A single tryptophan sits at one end of a long, mostly helical surface on the flagellar protein FliT from Bdellovibrionota. Our binder, a 64-residue minibinder, lays three helices along that surface. Every structure and binding outcome here is a computer prediction, not a measurement.

Target sequence: MDKLTLLFEEFIMKAITMTEAILECDFSQGTQLDSFTENRERLLQIIEKISVQIDWNEVTDEKRADLNRQIEYIKKLDEKLLVKLQEYQATLKLEIDQTSRSRENIKGYNLNDVK

Starting binder: MAAAARAAYRSARRRARRLLRRYREEGEGDPEAKLELINALIDLYSSGFFYYFFNSFQEKYLKK

Structure prediction before any mutation:
């Protein structure tokens, strides 16, 4: 019906799809997260510009509720993303701690590095 | 309020990009350098900017 409302929803869906995709990525490649962050910021700016032009009084209560559910879903995806980052952070801290212990022990074991 | 959250977000993004560049140039494969980058990304996503944006949008446009 209203082209602006359809376009707005299209960009919301694009943000959802992009966020779902990054949750499936291997975080060892930090460059994907930087690109994702920049792209999502651009989508949110577009969404904001479109929303100012929409006559929200003409949008049905059913459509408002549907859009609100989609936004709540993005918020839940962002919570999962933060948890995933924190879990990866913990993995790195453990790896660093194990490497530090190995380096201290290697000074006592360097008799075997003649290869 | 929106301006302050946006400024905090932009500052955190700038730090994350600087650490990413340093990681690519000096620290690839170094878990300590990667940890610094991940810490910056956690700060970025925990800054509240995205939550603030979505909450403000819902209040302004989707509630009647």
């Amino acid at each position: 019906m209203d082209k602006l409302t359809l376009l707005f929803e299209e960009f919301i869906m694009k943000a959802i799809t992009m966020t779902e995709a990054i949750l499936e990525c291997d975080f060892s490649q930090g460059t994907q997260l930087d690109s994702f962050t920049e792209n999502r910021e651009r989508l949110l700016q577009i969404i904001e510009k479109i929303s100012v032009q929409i006559d929200w009084n003409e949008v049905t209560d059913e459509k408002r509720a549907d859009l609100n559910r989609q936004i709540e879903y993005i918020k839940k995806l962002d919570e999962k993303l933060l948890v995933k980052l924190q879990e990866y952070q913990a993995t790195l801290k453990l790896e660093i701690d194990q490497t530090s212990r190995s380096r201290e022990n290697i000074k006592g074991y360097n008799l075997n590095d003649v290869k | 309020m929106a301006a302050a959250a946006r400024a905090a977000y932009r500052s955190a993004r700038r730090r994350a990009r600087r650490l990413l560049r340093r990681y690519r140039e000096e620290g690839e494969g170094d878990p300590e350098a990667k940890l610094e980058l991940i810490n910056a990304l956690i700060d970025l996503y925990s800054s509240g900017f995205f939550y603030y944006f979505f909450n403000s949008f819902q209040e302004k446009y989707l509630k009647k």

The binder's first helix faces the target's acidic D34, E38 and E41. Its second runs along the target's L85, Y88 and L92, and its third covers L44, I71 and that tryptophan, W56. Edits always name binder residues, and each mutant is compared with the parent, the best design so far.

Would L41->E/Y45->H/L62->I be a step backward for this binder?

Result: No, the prediction is more like standing still. H45 gives up tyrosine's hydrogen bond to target T37 but forms one with target D78, a plausibly even trade. E41 on the binder keeps target L33 while losing L85, and I62 covers the same patch as leucine. The parent stays.

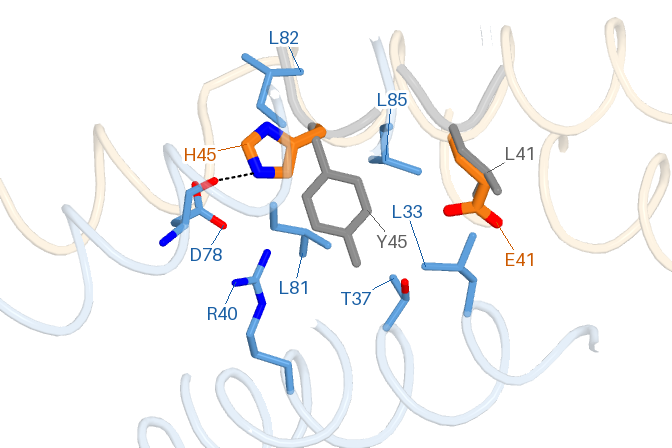
Y45->H and L41->E near target L33, T37 and D78, with old side chains gray, new ones orange and target residues blue. Dashes in these pictures mark polar contacts in a single prediction; the text follows the consensus of the predictions, so the two can differ.

If F54->Y/N55->Y/F57->W were the only difference from the parent, would binding remain the same?

Result: Yes, predicted binding holds roughly steady. Y54's hydroxyl reaches target R40 and D78, and W57 swings from target F8 and W56 toward L44, I47 and E48. Y55 drops the hydrogen bond to target K75. Gains and losses may cancel, and none of the edits is kept.

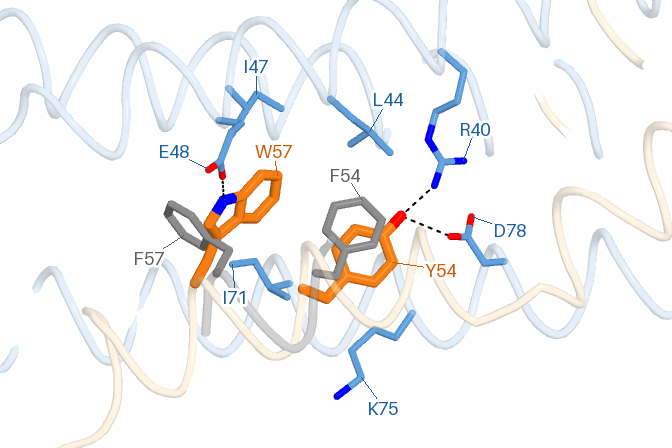
F54->Y and F57->W with target R40, L44, E48 and D78.

True or false: R6->K/R24->N/L62->W makes this a weaker binder of FliT.

Result: True, it is predicted to be weaker. L62 nestles against target W56, L67 and N68, whereas tryptophan only grazes N68, suggesting it is too bulky for the spot. N24 swaps contact with target T31 for a hydrogen bond to D34, and position 6 does little either way.

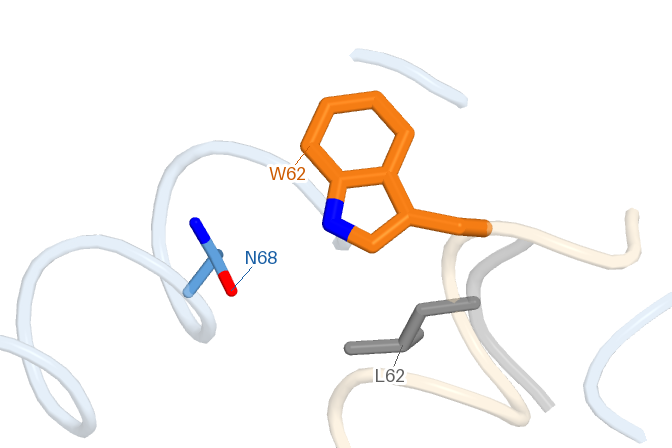
L62->W beside target N68, with the old binder laid onto the new pose.

How does L20->A/F57->P/Y61->W change binding to the target?

Result: It leaves modelled binding about as is. Proline loses all of F57's contacts, including target F8 and I71, while A20 retains only target D34 and W61 only target W56. The contacts don't explain this tolerance, but the big ring at 57 appears dispensable. The parent stands.

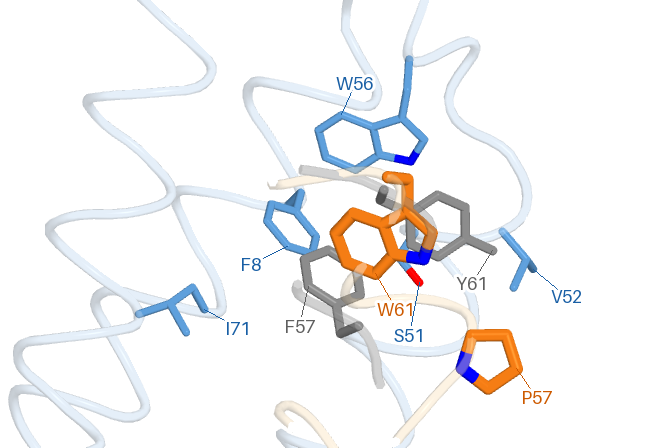
Y61->W and F57->P near target F8, S51, W56 and I71.

Should I prioritize I42->P/Y51->F/F57->R when choosing which binders to make?

Result: No, predicted binding falls sharply. Proline, which tends to disrupt helices, loses I42's hold on target L85, Q86 and Q89. R57 brings charge to a largely greasy patch, and F51 leaves target K75. The whole binder shifts, and its R13 and R17 lose salt bridges to target E41 and E38.

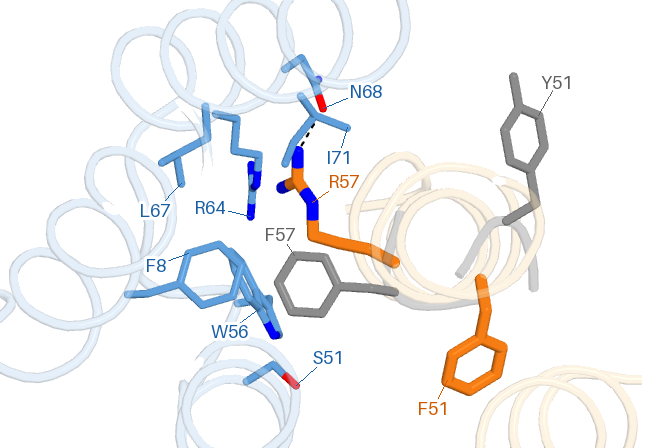
F57->R and Y51->F with target F8, W56 and I71.

What's the call on R6->N/I42->Q/F50->E: keep, cut, or indifferent?

Result: Cut; computed binding is far worse. Q42 hydrogen-bonds to target Q89 but no longer packs against L85, and E50 abandons target R40 and L44. N6 replaces a residue that was hardly involved. Losing two hydrophobic contact points at once is the likely cost.

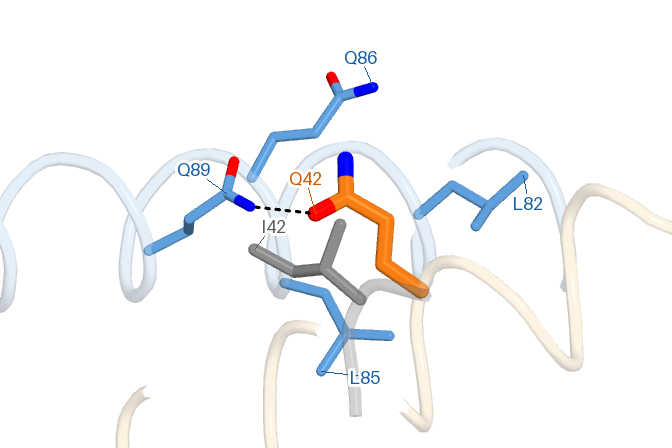
I42->Q facing target L85, Q86 and Q89.

Would I42->V/N55->S/F57->L set this binder back?

Result: No, it is a predicted step forward. V42 preserves isoleucine's contacts with target L85, Q86 and Q89, and S55 still hydrogen-bonds to target K75. L57 rests on target I71, while binder F53 picks up target I47. Smaller side chains may let the helices settle more closely, though no one edit can claim the gain. All three enter the new parent.

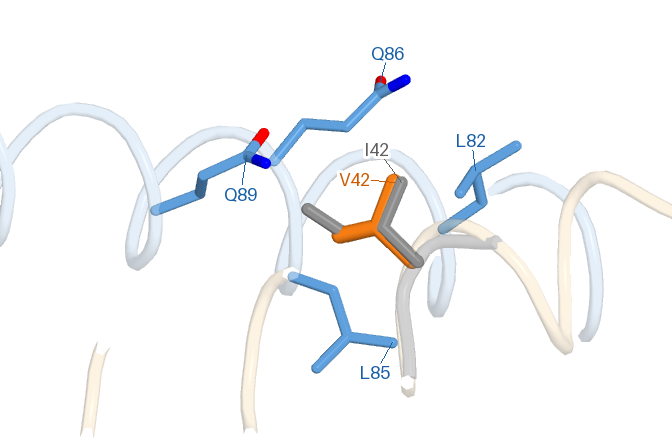
I42->V with target L82, L85, Q86 and Q89.

With K34->L/Y51->R/F54->W as the only change, would binding stay the same?

Result: Yes, the model puts it about level. W54 keeps phenylalanine's contacts, reaches further to target I12 and I47, and hydrogen-bonds to target D78. R51 pairs with target E79, and L34 still lies against target Y88 and L92. The contacts don't show why these additions bring no gain, and the parent is unchanged.

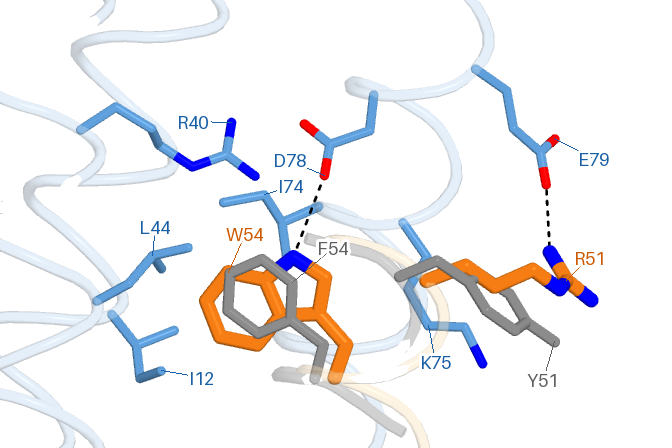
F54->W and Y51->R near target I12, L44, D78 and E79.

True or false: P31->Y/I38->T/F54->L weakens binding.

Result: False; predicted binding barely shifts. Y31 adds target E95 to its contact with I96, and T38, branched like isoleucine, holds target Y88, Q89 and L92. L54 loses target L44 but keeps I71, I74 and K75. Most of the packing survives, which may explain the tie. Nothing carries forward.

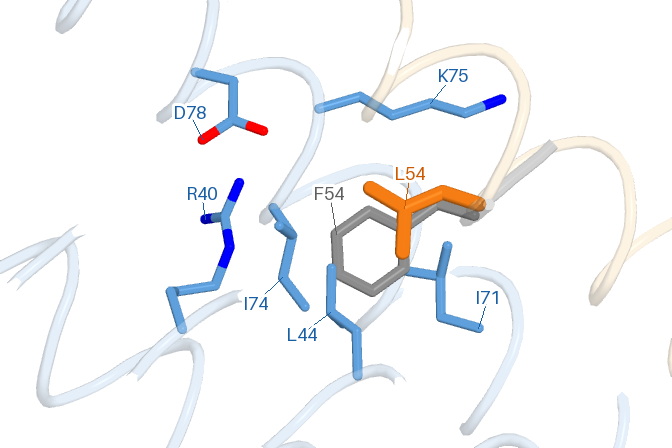
F54->L with target L44, I71, I74 and K75.

What does Y9->N/R13->S/R24->D do to binding?

Result: It erodes predicted binding. R13 forms salt bridges with target D34 and E41 and lies across T37, whereas serine manages only a hydrogen bond to E41. N9 lets go of target E41, and D24 scarcely brushes target T31. Shorter side chains and less positive charge probably suit this acidic face poorly.

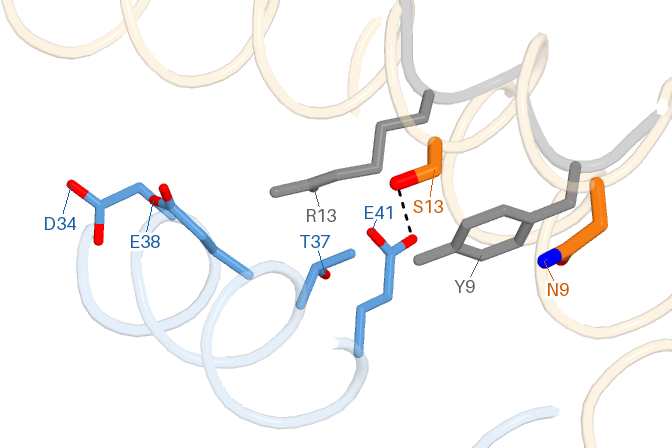
R13->S and Y9->N opposite target D34, T37, E38 and E41.

Does F50->S/F54->M/S55->W deserve priority among binders to make?

Result: No, binding is expected to fall. S50 hydrogen-bonds to target R40 and D78, but both it and M54 lose the contact that phenylalanine made with target L44. W55 also forfeits the bond to target K75. New polar contacts seem a poor exchange for covering that leucine.

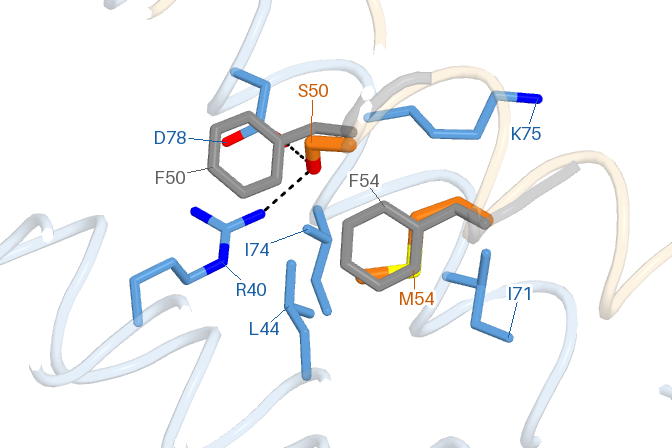
F54->M and F50->S near target R40, L44 and D78.

Keep, cut, or indifferent on R13->Q/Y23->L/L35->F?

Result: Cut; modelled binding worsens. Q13 still hydrogen-bonds to target E41 but loses the salt bridges and the contact with T37. L23 gives up only a glancing touch on target S28. F35 adds target Q89, yet nearby binder P31 and K34 lose target I96 and L92, so the ring may crowd its neighbors.

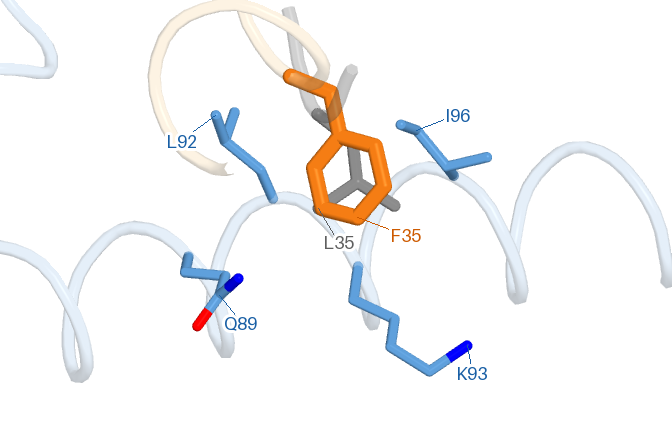
L35->F against target Q89, L92, K93 and I96.

Would Y45->R/L57->Y/K64->Q be a step backward?

Result: Yes, and the predicted step is a large one. R45 forms a salt bridge with target D78 but leaves the hydrophobic patch of F36, L81 and L85. Y57 turns from target I71 to hydrogen-bond with S51, and Q64 hardly reaches the target. The lost packing is a plausible cause, though the blame can't be divided.

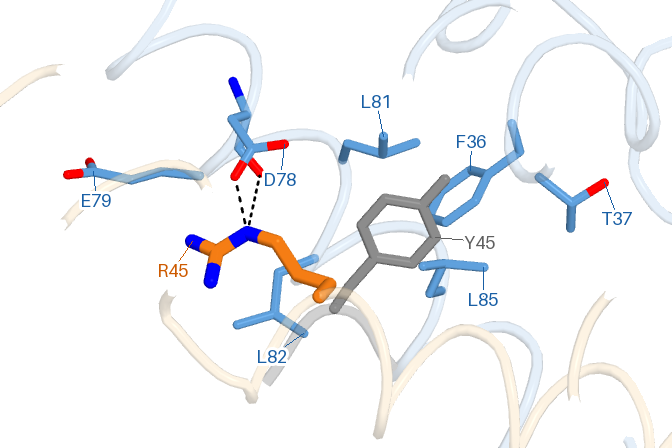
Y45->R with target F36, D78, L81 and L85.

If E28->D/P31->E/S55->N were the only difference, would binding hold?

Result: No, it is predicted to decrease. E31 still touches target I96 but places a negative charge beside target E95, making repulsion a suspect. Position 28 has no lasting contact either way. N55 bonds to target K75 just as serine does, although undoing that earlier edit could also matter.

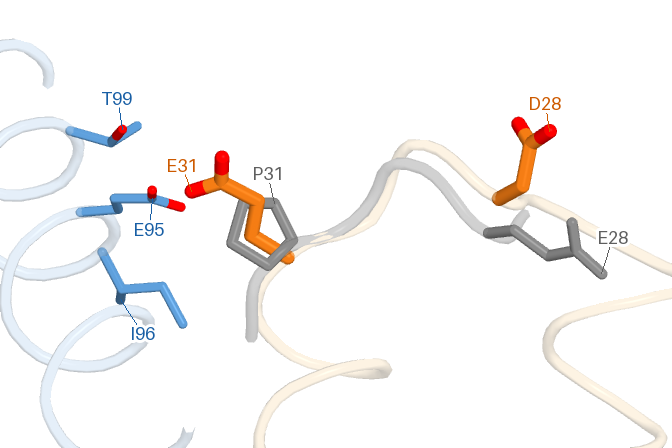
P31->E and E28->D near target E95 and I96.

True or false: R13->M/R17->M/L20->F makes a weaker binder.

Result: False; computed binding hardly moves, and the parent stays. M13 cannot form salt bridges, but it lies along target T37 and E41, with M17 joining it on T37. F20 meets target L33 and D34, and binder R24 gains a salt bridge to D34. Set beside serine and glutamine, methionine suggests that packing at 13 matters as well as charge.

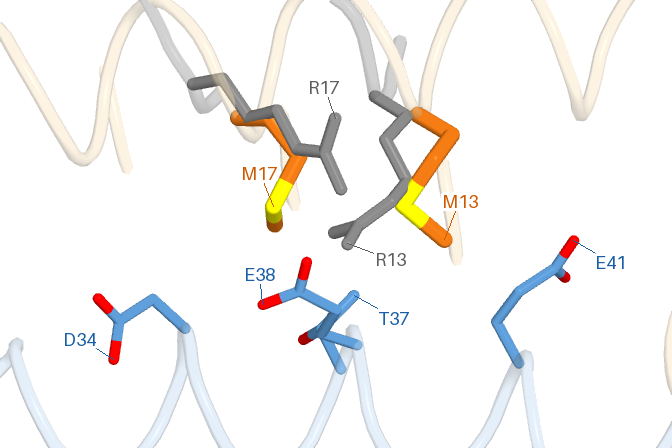
R13->M and R17->M across from target D34, T37 and E41.

How does Y9->L/Y45->R/F50->Y affect binding?

Result: It leaves predicted binding essentially unchanged. R45 again pairs with target D78, this time keeping L81, though it sits near the like-charged target R40. Y50 stays on target L44 and hydrogen-bonds to E41, which L9 releases. Binder R24 gains salt bridges to target D34 and E38. Arginine at 45 is apparently tolerable with such compensation, but no edit is kept.

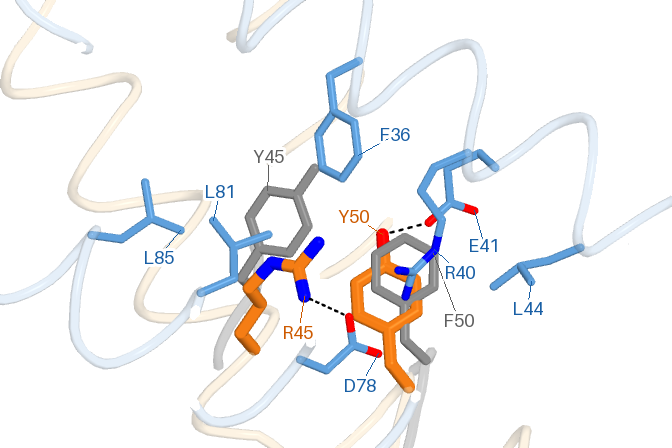
Y45->R and F50->Y with target R40, E41, L44 and D78.

Should I prioritize L20->A/Y51->R/F54->W?

Result: Yes, predicted binding rises, and this mutant becomes the parent. W54 again reaches target I12 and I47 and hydrogen-bonds to D78, while R51 has no lasting partner. A20 keeps target D34, and binder L37 and Y45 gain packing against target G30 and T31's helix-mate T37. The same edits at 51 and 54 merely tied alongside K34->L, so the gain seems to depend on trimming position 20, retaining K34, or both.

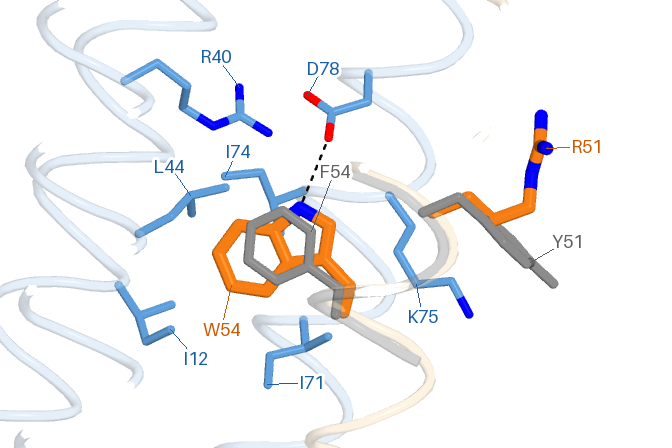
F54->W and Y51->R with target I12, L44, I71 and D78.

What's the call on A20->H/Y45->R/Y61->F: keep, cut, or indifferent?

Result: Cut; binding is predicted to worsen. R45 gains the salt bridge to target D78 but loses F36 and T37 and approaches the positive R40. F61 keeps target S51 and W56 without the backbone hydrogen bond to R64. H20 still touches target D34, but binder L37 loses target G30, hinting that the added bulk gets in the way.

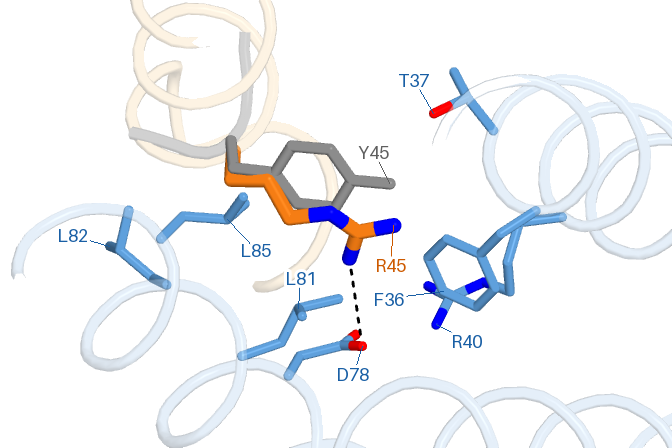
Y45->R among target F36, T37, R40 and D78.

The best design overall combines I42->V/N55->S/F57->L with L20->A/Y51->R/F54->W. It is predicted to bind far better than the starting binder, and its modelled interface is confident.

Final binder: MAAAARAAYRSARRRARRLARRYREEGEGDPEAKLELINALVDLYSSGFFRYFWSSLQEKYLKK

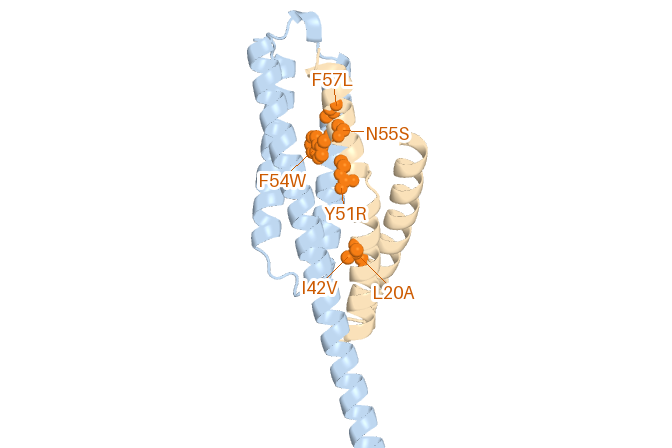
The whole final complex, with the target pale blue, the binder pale orange and side chains that differ from the start as orange spheres.

So what does FliT want? Edits came in groups, so these preferences are inferences. On the third helix, the predictions favor an aromatic ring at 50 over target L44 and a large hydrophobe at 54, where tryptophan both fills the groove and bonds to target D78. Around them go serine at 55 for target K75, leucine at 57, Q58 bonding to target N68, E72 and K75, and Y61 and an aliphatic residue at 62 against target W56.

On the second helix, they favor a compact branched hydrophobe at 42 against target L85, with K34, L35 and I38 lining the stretch around target Y88 and L92. Tyrosine at 45 serves both the hydrophobic patch and target T37, and no replacement appears in an improved mutant. On the first helix, they favor a long side chain at 13, arginine or methionine, across target T37 and E41, while alanine is enough at 20.

The predictions argue against proline or glutamine at 42, serine or glutamate at 50, tryptophan at 62 and an acid at 31 beside target E95. Above all, be wary of giving up hydrophobic packing for a new hydrogen bond or salt bridge, a trade that at best tends to break even here.